The starting design is a 123-residue nanobody that sits against a helix, a loop and a strand of a RelE/StbE family mRNA interferase toxin, from a type II toxin-antitoxin system of Roseateles.

Target sequence: MAIRWTRGALRNLQDLLAYIAADNPGRAVTFARELKDKIECLDEFPGLGHAGRMPGTRELVLHANYRVIYRTHAGTVQVLRIQHNAMRPR

Starting nanobody: QVQLQESGGGLVQAGGSLRLTCALSERTLSNDLLGWFRQPPGKEREFVASLWNGDDITHYTDSVKGRFTISRDNAENTLYLQMNSLKTEDTAVYYCAARLRDRDNPGTFRAYWGQGTQVTVSS

Here is the predicted structure of the unmutated complex.
């Protein structure tokens, strides 16, 4: 199944890379690559995540503080957002 | 040539337990994905559980949470699925699956599937 990144999802990844690179440029590159590699598993495993909050979406935990929101449409996996959970209440 | 071989399937009464084993012919690396899928009679193959190599993040479909546990043994290149409190709706062919970094082209990944092992849960 083909994977299509939306502009929003690409922006999410770029923003995350920029945030980490301010302190550690090498870590930013390796972490962004890790998240991208994990998201791209949806080409073979589109059902890997769980049902998302919005109807028709799914969510997959990528890392302790990150998840991807995606949907399948017309034989394609659309990557919609990468979401950070850092602001969780105690 | 990457090979996945499942074992441990069989007939079990509802409420019972089974442990599935998947032997992998290759070592796993960071960001490799290991998982279990199942195909119930007359239905499409569905996700059961997955494990990301390296950071220990696991994921389960809702219907098996609290009953099934995915795990692995790095020394033996083996993936497990411990299935407890089995229900008749767990009856399916269970498949081991892996998404492994390509040895010949390390910037890419390839998906591999086992042949499947039958699990039948009777009432």
């Amino acid at each position: 199944m083909a994977i299509r990144w939306t502009r929003g999802a690409l922006r999410n990844l770029q923003d995350l890379l920029a945030y980490i690179a301010a302190d550690n440029p090498g870590r930013a590159v390796t972490f962004a690559r890790e998240l991208k590699d994990k998201i791209e598993c949806l080409d073979e495993f589109p059902g890997l995540g769980h049902a998302g909050r919005m109807p028709g979406t799914r969510e997959l935990v990528l890392h302790a503080n990150y998840r991807v929101i995606y949907r399948t449409h017309a034989g394609t996996v659309q990557v919609l957002r990468i979401q950070h959970n850092a602001m969780r209440p105690r | 040539q990457v090979q996945l071989q499942e074992s441990g399937g069989g007939l079990v009464q509802a409420g019972g337990s089974l442990r599935l084993t998947c032997a992998l012919s290759e070592r796993t690396l960071s960001n490799d994905l290991l998982g279990w899928f199942r195909q119930p009679p007359g239905k499409e193959r569905e996700f059961v559980a997955s494990l990301w190599n390296g950071d220990d993040i696991t994921h389960y479909t809702d219907s098996v949470k609290g009953r099934f546990t995915i795990s692995r043994d790095n020394a033996e290149n083996t993936l497990y699925l411990q299935m407890n409190s089995l229900k008749t709706e767990d009856t399916a062919v269970y498949y081991c699956a892996a998404r492994l970094r390509d040895r010949d082209n390390p910037g890419t990944f390839r998906a591999y599937w086992g042949q499947g092992t039958q699990v039948t849960v009777s009432s």

Numbering runs sequentially along each chain, with no antibody scheme. All structures here are models, and the binding outcomes are predicted from them rather than measured.

Binder Leu33 lies against a hydrophobic patch of target Cys41, Phe45 and Leu48, and binder Phe37, Phe47, Trp52, Ala97, Arg99 and Trp113 gather around it. The target's helix is largely acidic, although its Lys38 pairs with binder Asp55. Binder Ile57 rests on the strand. Each step mutates the baseline, the best design so far, and is judged against it.

Mutating Ala111 to Val is predicted to improve binding. In CDR3, alanine touches only target Glu44, whereas valine also reaches Phe45, although binder Ala97 loses contact with that ring. The branched side chain probably covers the hydrophobic patch better. Val111 joins the baseline.

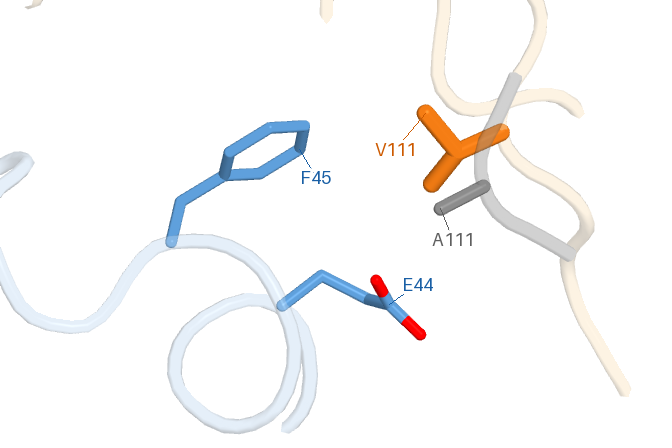
Ala111 to Val, with the old side chain in gray, the new one in orange, and target Glu44 and Phe45 in blue. Only one of the repeated predictions is pictured each time, with dashes for its possible hydrogen bonds; the text goes by what most predictions agree on, which may be fewer bonds.

Changing Val111 to Gly ranks far worse. Glycine makes a backbone hydrogen bond to target Glu44 but gives up the packing against Glu44 and Phe45. Binder Arg99 gains a salt bridge to target Asp43, yet polar contacts seem a poor substitute for nonpolar cover here. Valine stays.

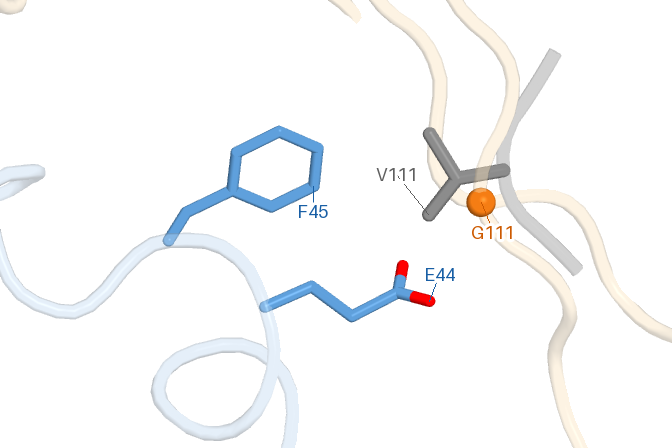
Val111 to Gly beside target Glu44 and Phe45.

Together, His59 to Val, Phe109 to Arg and Val111 to Tyr are predicted to diminish binding sharply. Arg109 forms salt bridges with target Asp37 and Glu40, and Tyr111 adds a hydrogen bond to target Asp43. However, binder positions 59 and 52 both lose their hydrogen bonds to the backbone of target Val61. Loosening that hold on the strand may outweigh the gains, though no mutation is isolated.

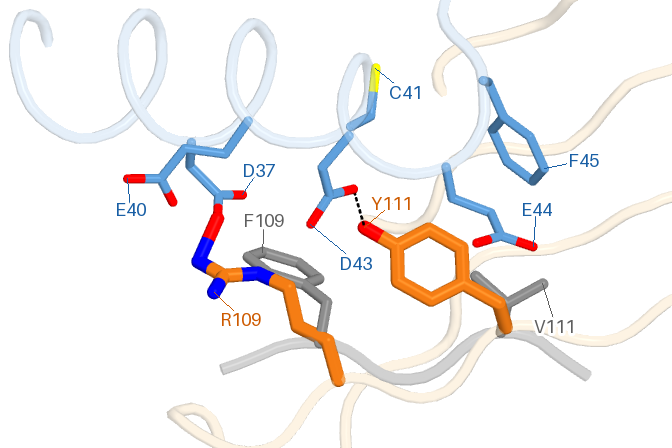
Val111 to Tyr and Phe109 to Arg near target Asp37, Glu40, Asp43 and Phe45.

Combining Asn31 to Tyr, Trp52 to Tyr and His59 to Ile is predicted to be very damaging. In the baseline, Asn31 touches target Glu34, while Trp52 and His59 hydrogen-bond to the backbone of target Val61, which an isoleucine side chain cannot do. The variant cannot be placed reliably, so the cause remains open.

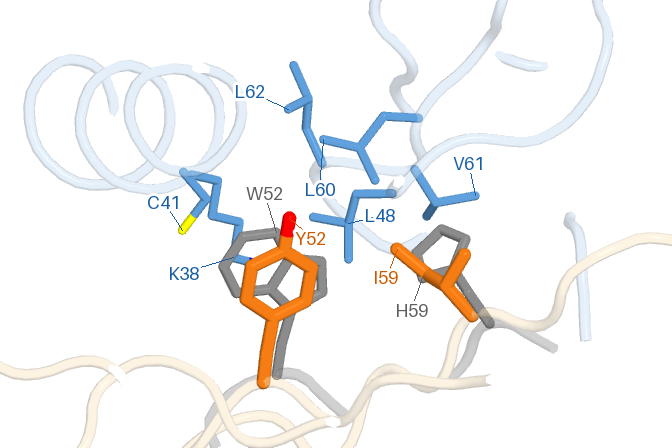
Trp52 to Tyr and His59 to Ile with target Lys38, Cys41, Leu60 and Val61.

With Asn31 to Trp, Asp55 to Asn and Arg99 to Lys, the nanobody is predicted to bind much worse. Asparagine lacks the charge that pairs Asp55 with target Lys38, and lysine may not reproduce the fit of Arg99 against target Cys41 and Phe45. Both ideas are tentative because the modeled arrangement is uncertain.

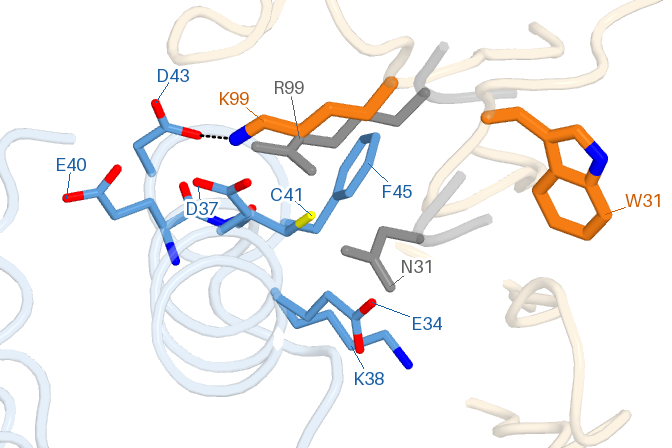
Arg99 to Lys and Asn31 to Trp near target Glu34, Asp37, Cys41 and Phe45.

The step of Trp52 to Phe, Gly107 to Asp and Thr108 to Val is predicted to boost binding. In CDR2, Phe52 still meets target Lys38 and Cys41, and trades the hydrogen bond to Val61 for packing against Leu60. Binder positions 107 and 108 make no lasting target contact before or after, so the smaller ring is a plausible cause, though this step alone cannot show it. All three mutations are carried forward.

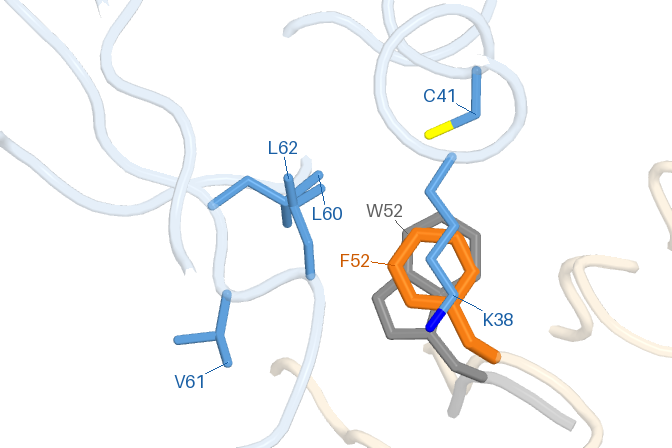
Trp52 to Phe among target Lys38, Cys41, Leu60 and Val61.

A variant with Leu33 to Tyr, Ile57 to Tyr and Arg99 to Ile ranks far worse. Baseline Leu33 fits the hydrophobic patch, Ile57 lies on target Val61 and His63, and Arg99 hydrogen-bonds to the backbone of target Asp37. The tyrosines may be too bulky, and isoleucine cannot supply that bond, but there is no trustworthy pose to check.

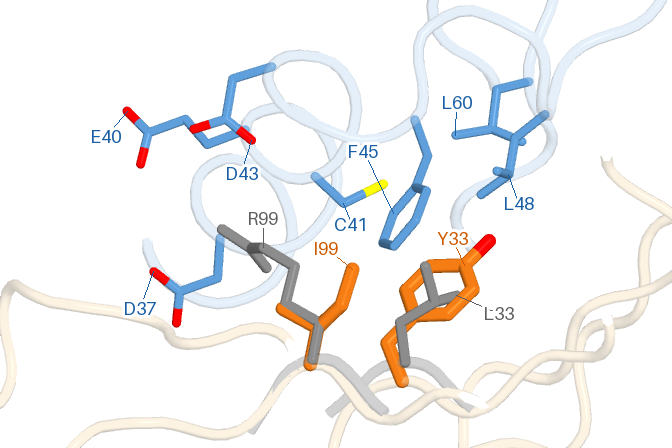
Leu33 to Tyr and Arg99 to Ile, overlaid on the baseline's pose, with target Asp37, Cys41, Phe45 and Leu48.

Reverting Phe52 to Trp is predicted to impair binding. The hydrogen bond to target Val61 returns and binder His59 gains packing there, but position 52 loses target Leu60. This isolates a preference for phenylalanine, whose fit apparently matters more than the indole's hydrogen bond. Phe52 remains.

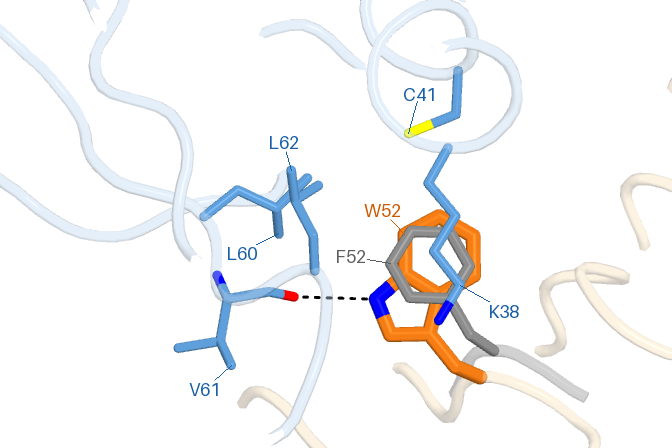
Phe52 to Trp beside target Lys38, Cys41, Leu60 and Val61.

Introducing Asn31 to Tyr, Leu33 to His and Asp55 to Tyr is predicted to diminish binding greatly. The mutations remove the amide that hydrogen-bonds to target Asp37, replace a leucine on the hydrophobic patch with a polar ring, and take away the charge facing target Lys38. Any of these could matter, and the variant's placement is too doubtful to say which.

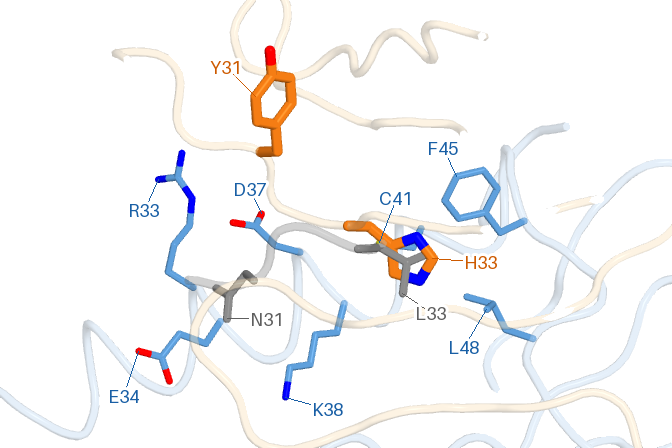
Leu33 to His and Asn31 to Tyr with target Glu34, Asp37, Phe45 and Leu48.

The combination of Phe52 to Tyr, Ile57 to Leu and Arg99 to His ranks worse. Tyr52 gains a hydrogen bond to the backbone of target Lys38 but leaves Leu60, and Leu57 exchanges target His63 for Leu62. His99 stays on the hydrophobic patch and hydrogen-bonds to target Asp43 in place of Asp37. This step cannot separate their effects.

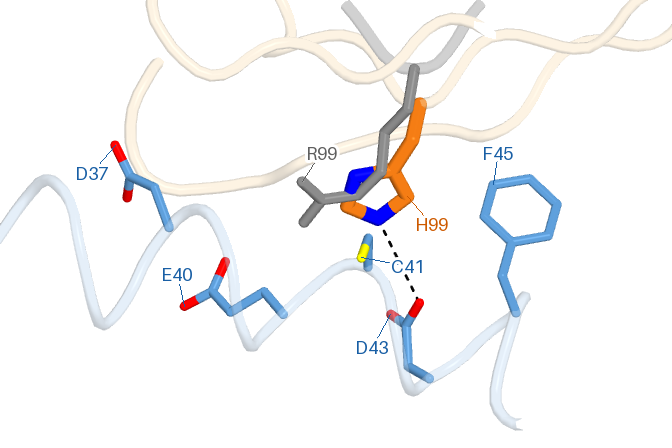
Arg99 to His near target Asp37, Glu40, Cys41, Asp43 and Phe45.

On its own, Arg99 to His is predicted to be tolerated, with little change. Histidine retains target Cys41 and Phe45, adds packing against Glu40 and Glu44, and again bonds to Asp43 instead of Asp37. The preceding loss therefore probably involves the mutations at 52 or 57. The baseline keeps arginine.

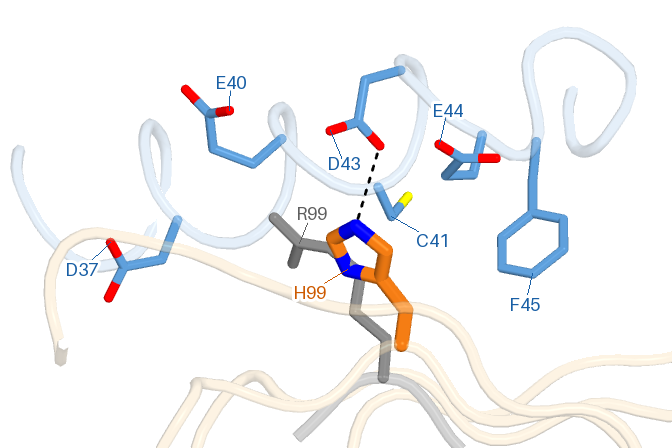
Arg99 to His with target Glu40, Cys41, Asp43, Glu44 and Phe45.

Changing Asp55 to Trp is predicted to impair binding severely. The indole spreads over the target's Phe31, Glu34, Lys38 and His63, but the salt bridge to Lys38 disappears. Broader contact seemingly cannot replace the charge pair at this CDR2 position, and aspartate stays.

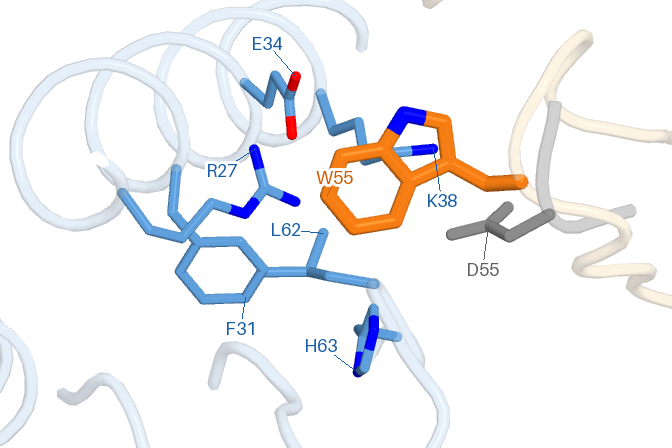
Asp55 to Trp among target Phe31, Glu34, Lys38 and His63.

Making Thr28 to Pro, Asn53 to Trp and Asp56 to Gly together is predicted to be advantageous. None of these positions touches the target consistently, before or after, and binder Phe52 loses target Leu60, so the contacts do not explain the gain. An altered shape of CDR1 or CDR2 is one possibility. All three enter the baseline.

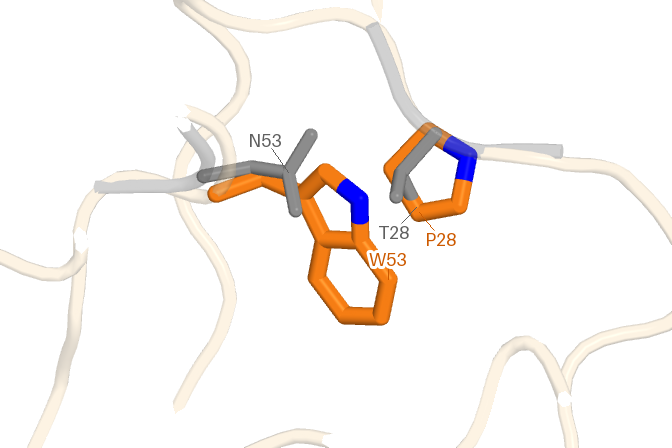
Thr28 to Pro and Asn53 to Trp, with no target residue near enough to show.

After Phe52 to Glu, Arg99 to Lys and Val111 to Ile, the design is predicted to bind far worse. In the current baseline, Arg99 hydrogen-bonds to the backbone of target Glu40 and pairs with Asp43, while Phe52 and Val111 flank the hydrophobic patch. Replacing an aromatic ring with a carboxylate near target Cys41 could be costly, but no dependable pose is available to assign the loss.

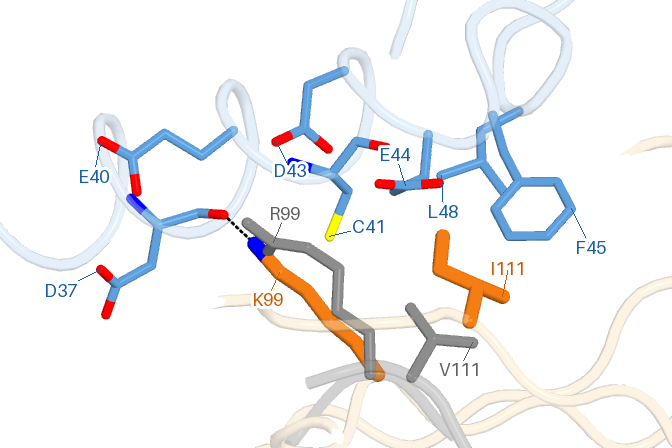
Arg99 to Lys and Val111 to Ile near target Glu40, Asp43, Glu44 and Phe45.

Jointly, Leu29 to Gly, Phe52 to Trp and Trp53 to Asp rank much worse. Trp52 retains target Lys38 and Cys41, and positions 29 and 53 still lack stable target contacts. Elsewhere, binder Ile57 loses target Leu62, and binder Arg99 loses its polar links to target Glu40 and Asp43. Indirect changes in the loops may add to the cost already seen for Trp52.

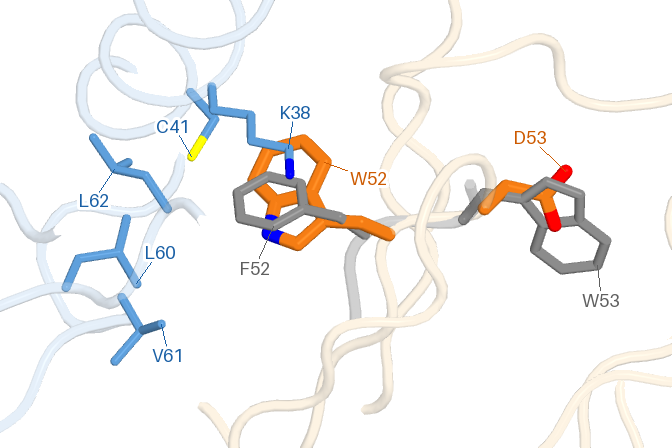
Phe52 to Trp and Trp53 to Asp with target Lys38, Cys41 and Leu62.

Mutating His59 to Trp is predicted to be highly damaging. Tryptophan preserves the contact with target Leu60 and the hydrogen bond to Val61, and also reaches Lys38 and Leu48. Yet binder Asn31 loses its packing against target Glu34 and its bond to Asp37, and binder Ile57 leaves target His63. The larger ring appears to displace other parts of the interface.

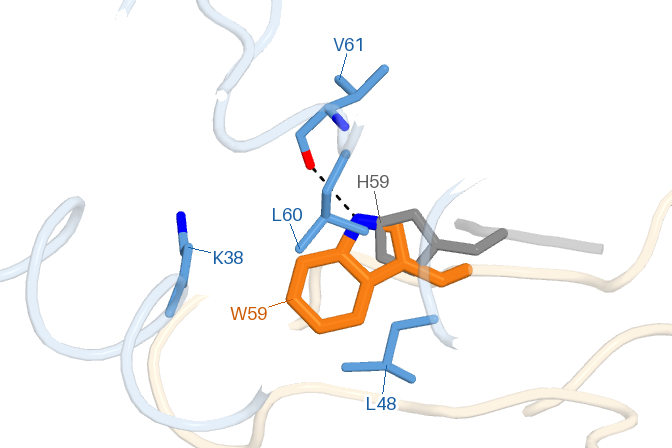
His59 to Trp beside target Lys38, Leu48, Leu60 and Val61.

The set of Asn31 to Tyr, Arg99 to Phe and Phe109 to Ala ranks far worse. Tyr31 still touches target Asp37 but forms no hydrogen bond, and Ala109 no longer reaches that residue. Phe99 covers the hydrophobic patch without arginine's polar links to target Glu40 and Asp43. These losses along the acidic helix may add up, even though binder Arg101 gains contact with target Asp37.

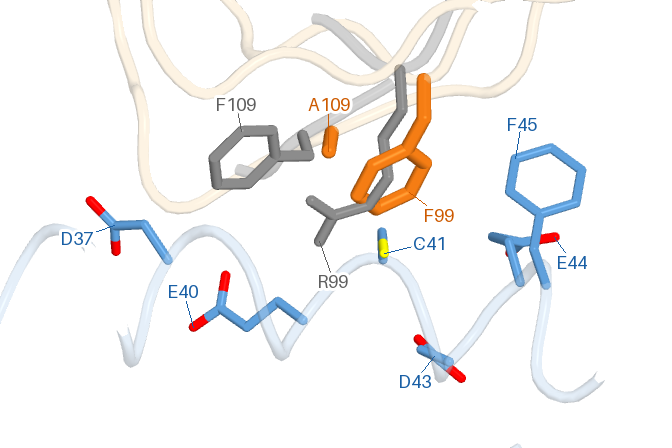
Arg99 to Phe and Phe109 to Ala near target Asp37, Glu40, Asp43 and Phe45.

The single mutation Asn31 to Asp is predicted to diminish binding. A neutral CDR1 amide that hydrogen-bonds to target Asp37 becomes a negative charge beside it, and binder Phe52 loses target Cys41. Since the two side chains are similar in size, repulsion is the likely cause. Asparagine is retained.

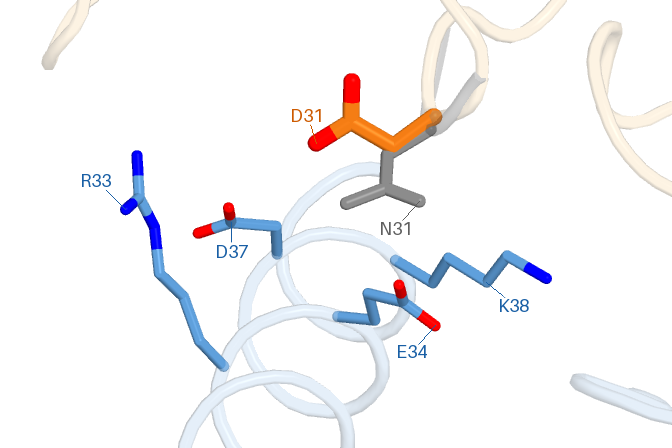
Asn31 to Asp with target Arg33, Glu34, Asp37 and Lys38.

Repeated on the current baseline, Arg99 to His ranks about the same. The salt bridge to target Asp43 becomes a hydrogen bond, and the bond to the Glu40 backbone gives way to packing against Glu40 and Glu44. Contact with target Cys41 and Phe45 persists. A full positive charge thus seems dispensable here, though arginine stays.

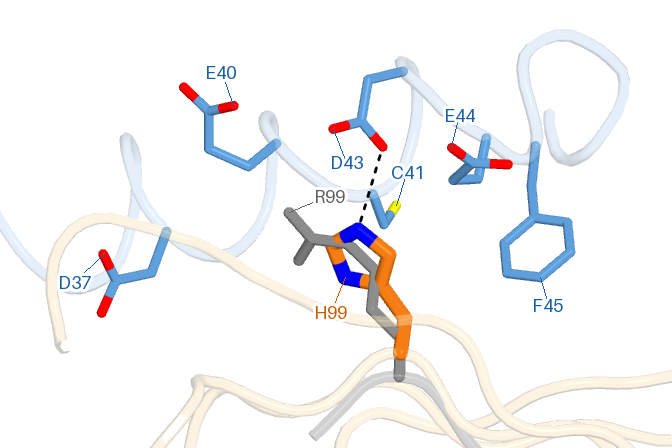
Arg99 to His beside target Glu40, Cys41, Asp43, Glu44 and Phe45.

The best design overall carries Thr28 to Pro, Trp52 to Phe, Asn53 to Trp, Asp56 to Gly, Gly107 to Asp, Thr108 to Val and Ala111 to Val. It is predicted to bind far better than the starting nanobody, and its interface is modeled with confidence.

Final nanobody: QVQLQESGGGLVQAGGSLRLTCALSERPLSNDLLGWFRQPPGKEREFVASLFWGDGITHYTDSVKGRFTISRDNAENTLYLQMNSLKTEDTAVYYCAARLRDRDNPDVFRVYWGQGTQVTVSS

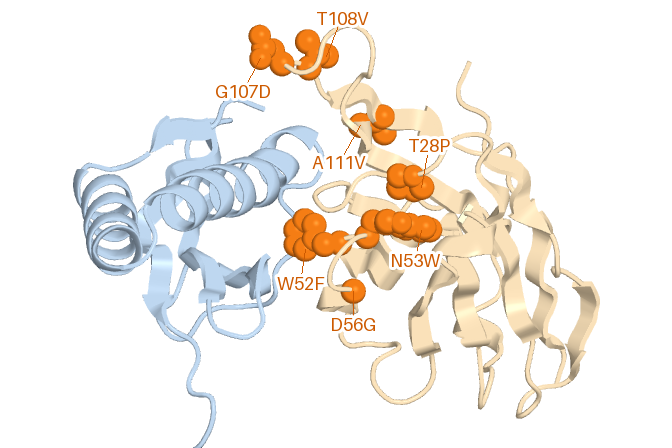
The whole final complex, with the target in pale blue, the binder in pale orange and the side chains that differ from the start as orange spheres.

The predictions favor a binder that covers target Cys41, Phe45 and Leu48 with well-fitting nonpolar side chains. Binder Leu33, Phe37, Phe47, Phe52, Val111 and Trp113 provide this cover, and single mutations support phenylalanine over tryptophan at 52 and valine over alanine or glycine at 111.

Around that core, the models favor matched polar partners: a neutral amide at binder position 31 for target Asp37, an acid at 55 for target Lys38, and arginine or histidine at 99 to lie on the patch while reaching target Asp43. Binder Ile57 and His59 hold the target's strand. The loop mutations away from the interface are supported only in groups.

The predictions argue against a negative charge at binder position 31, tryptophan at 55 or 59, and removal of the side chain at 111. Added contacts are a poor guide on this target when they come at the expense of an existing charge pair, hydrogen bond or close hydrophobic fit.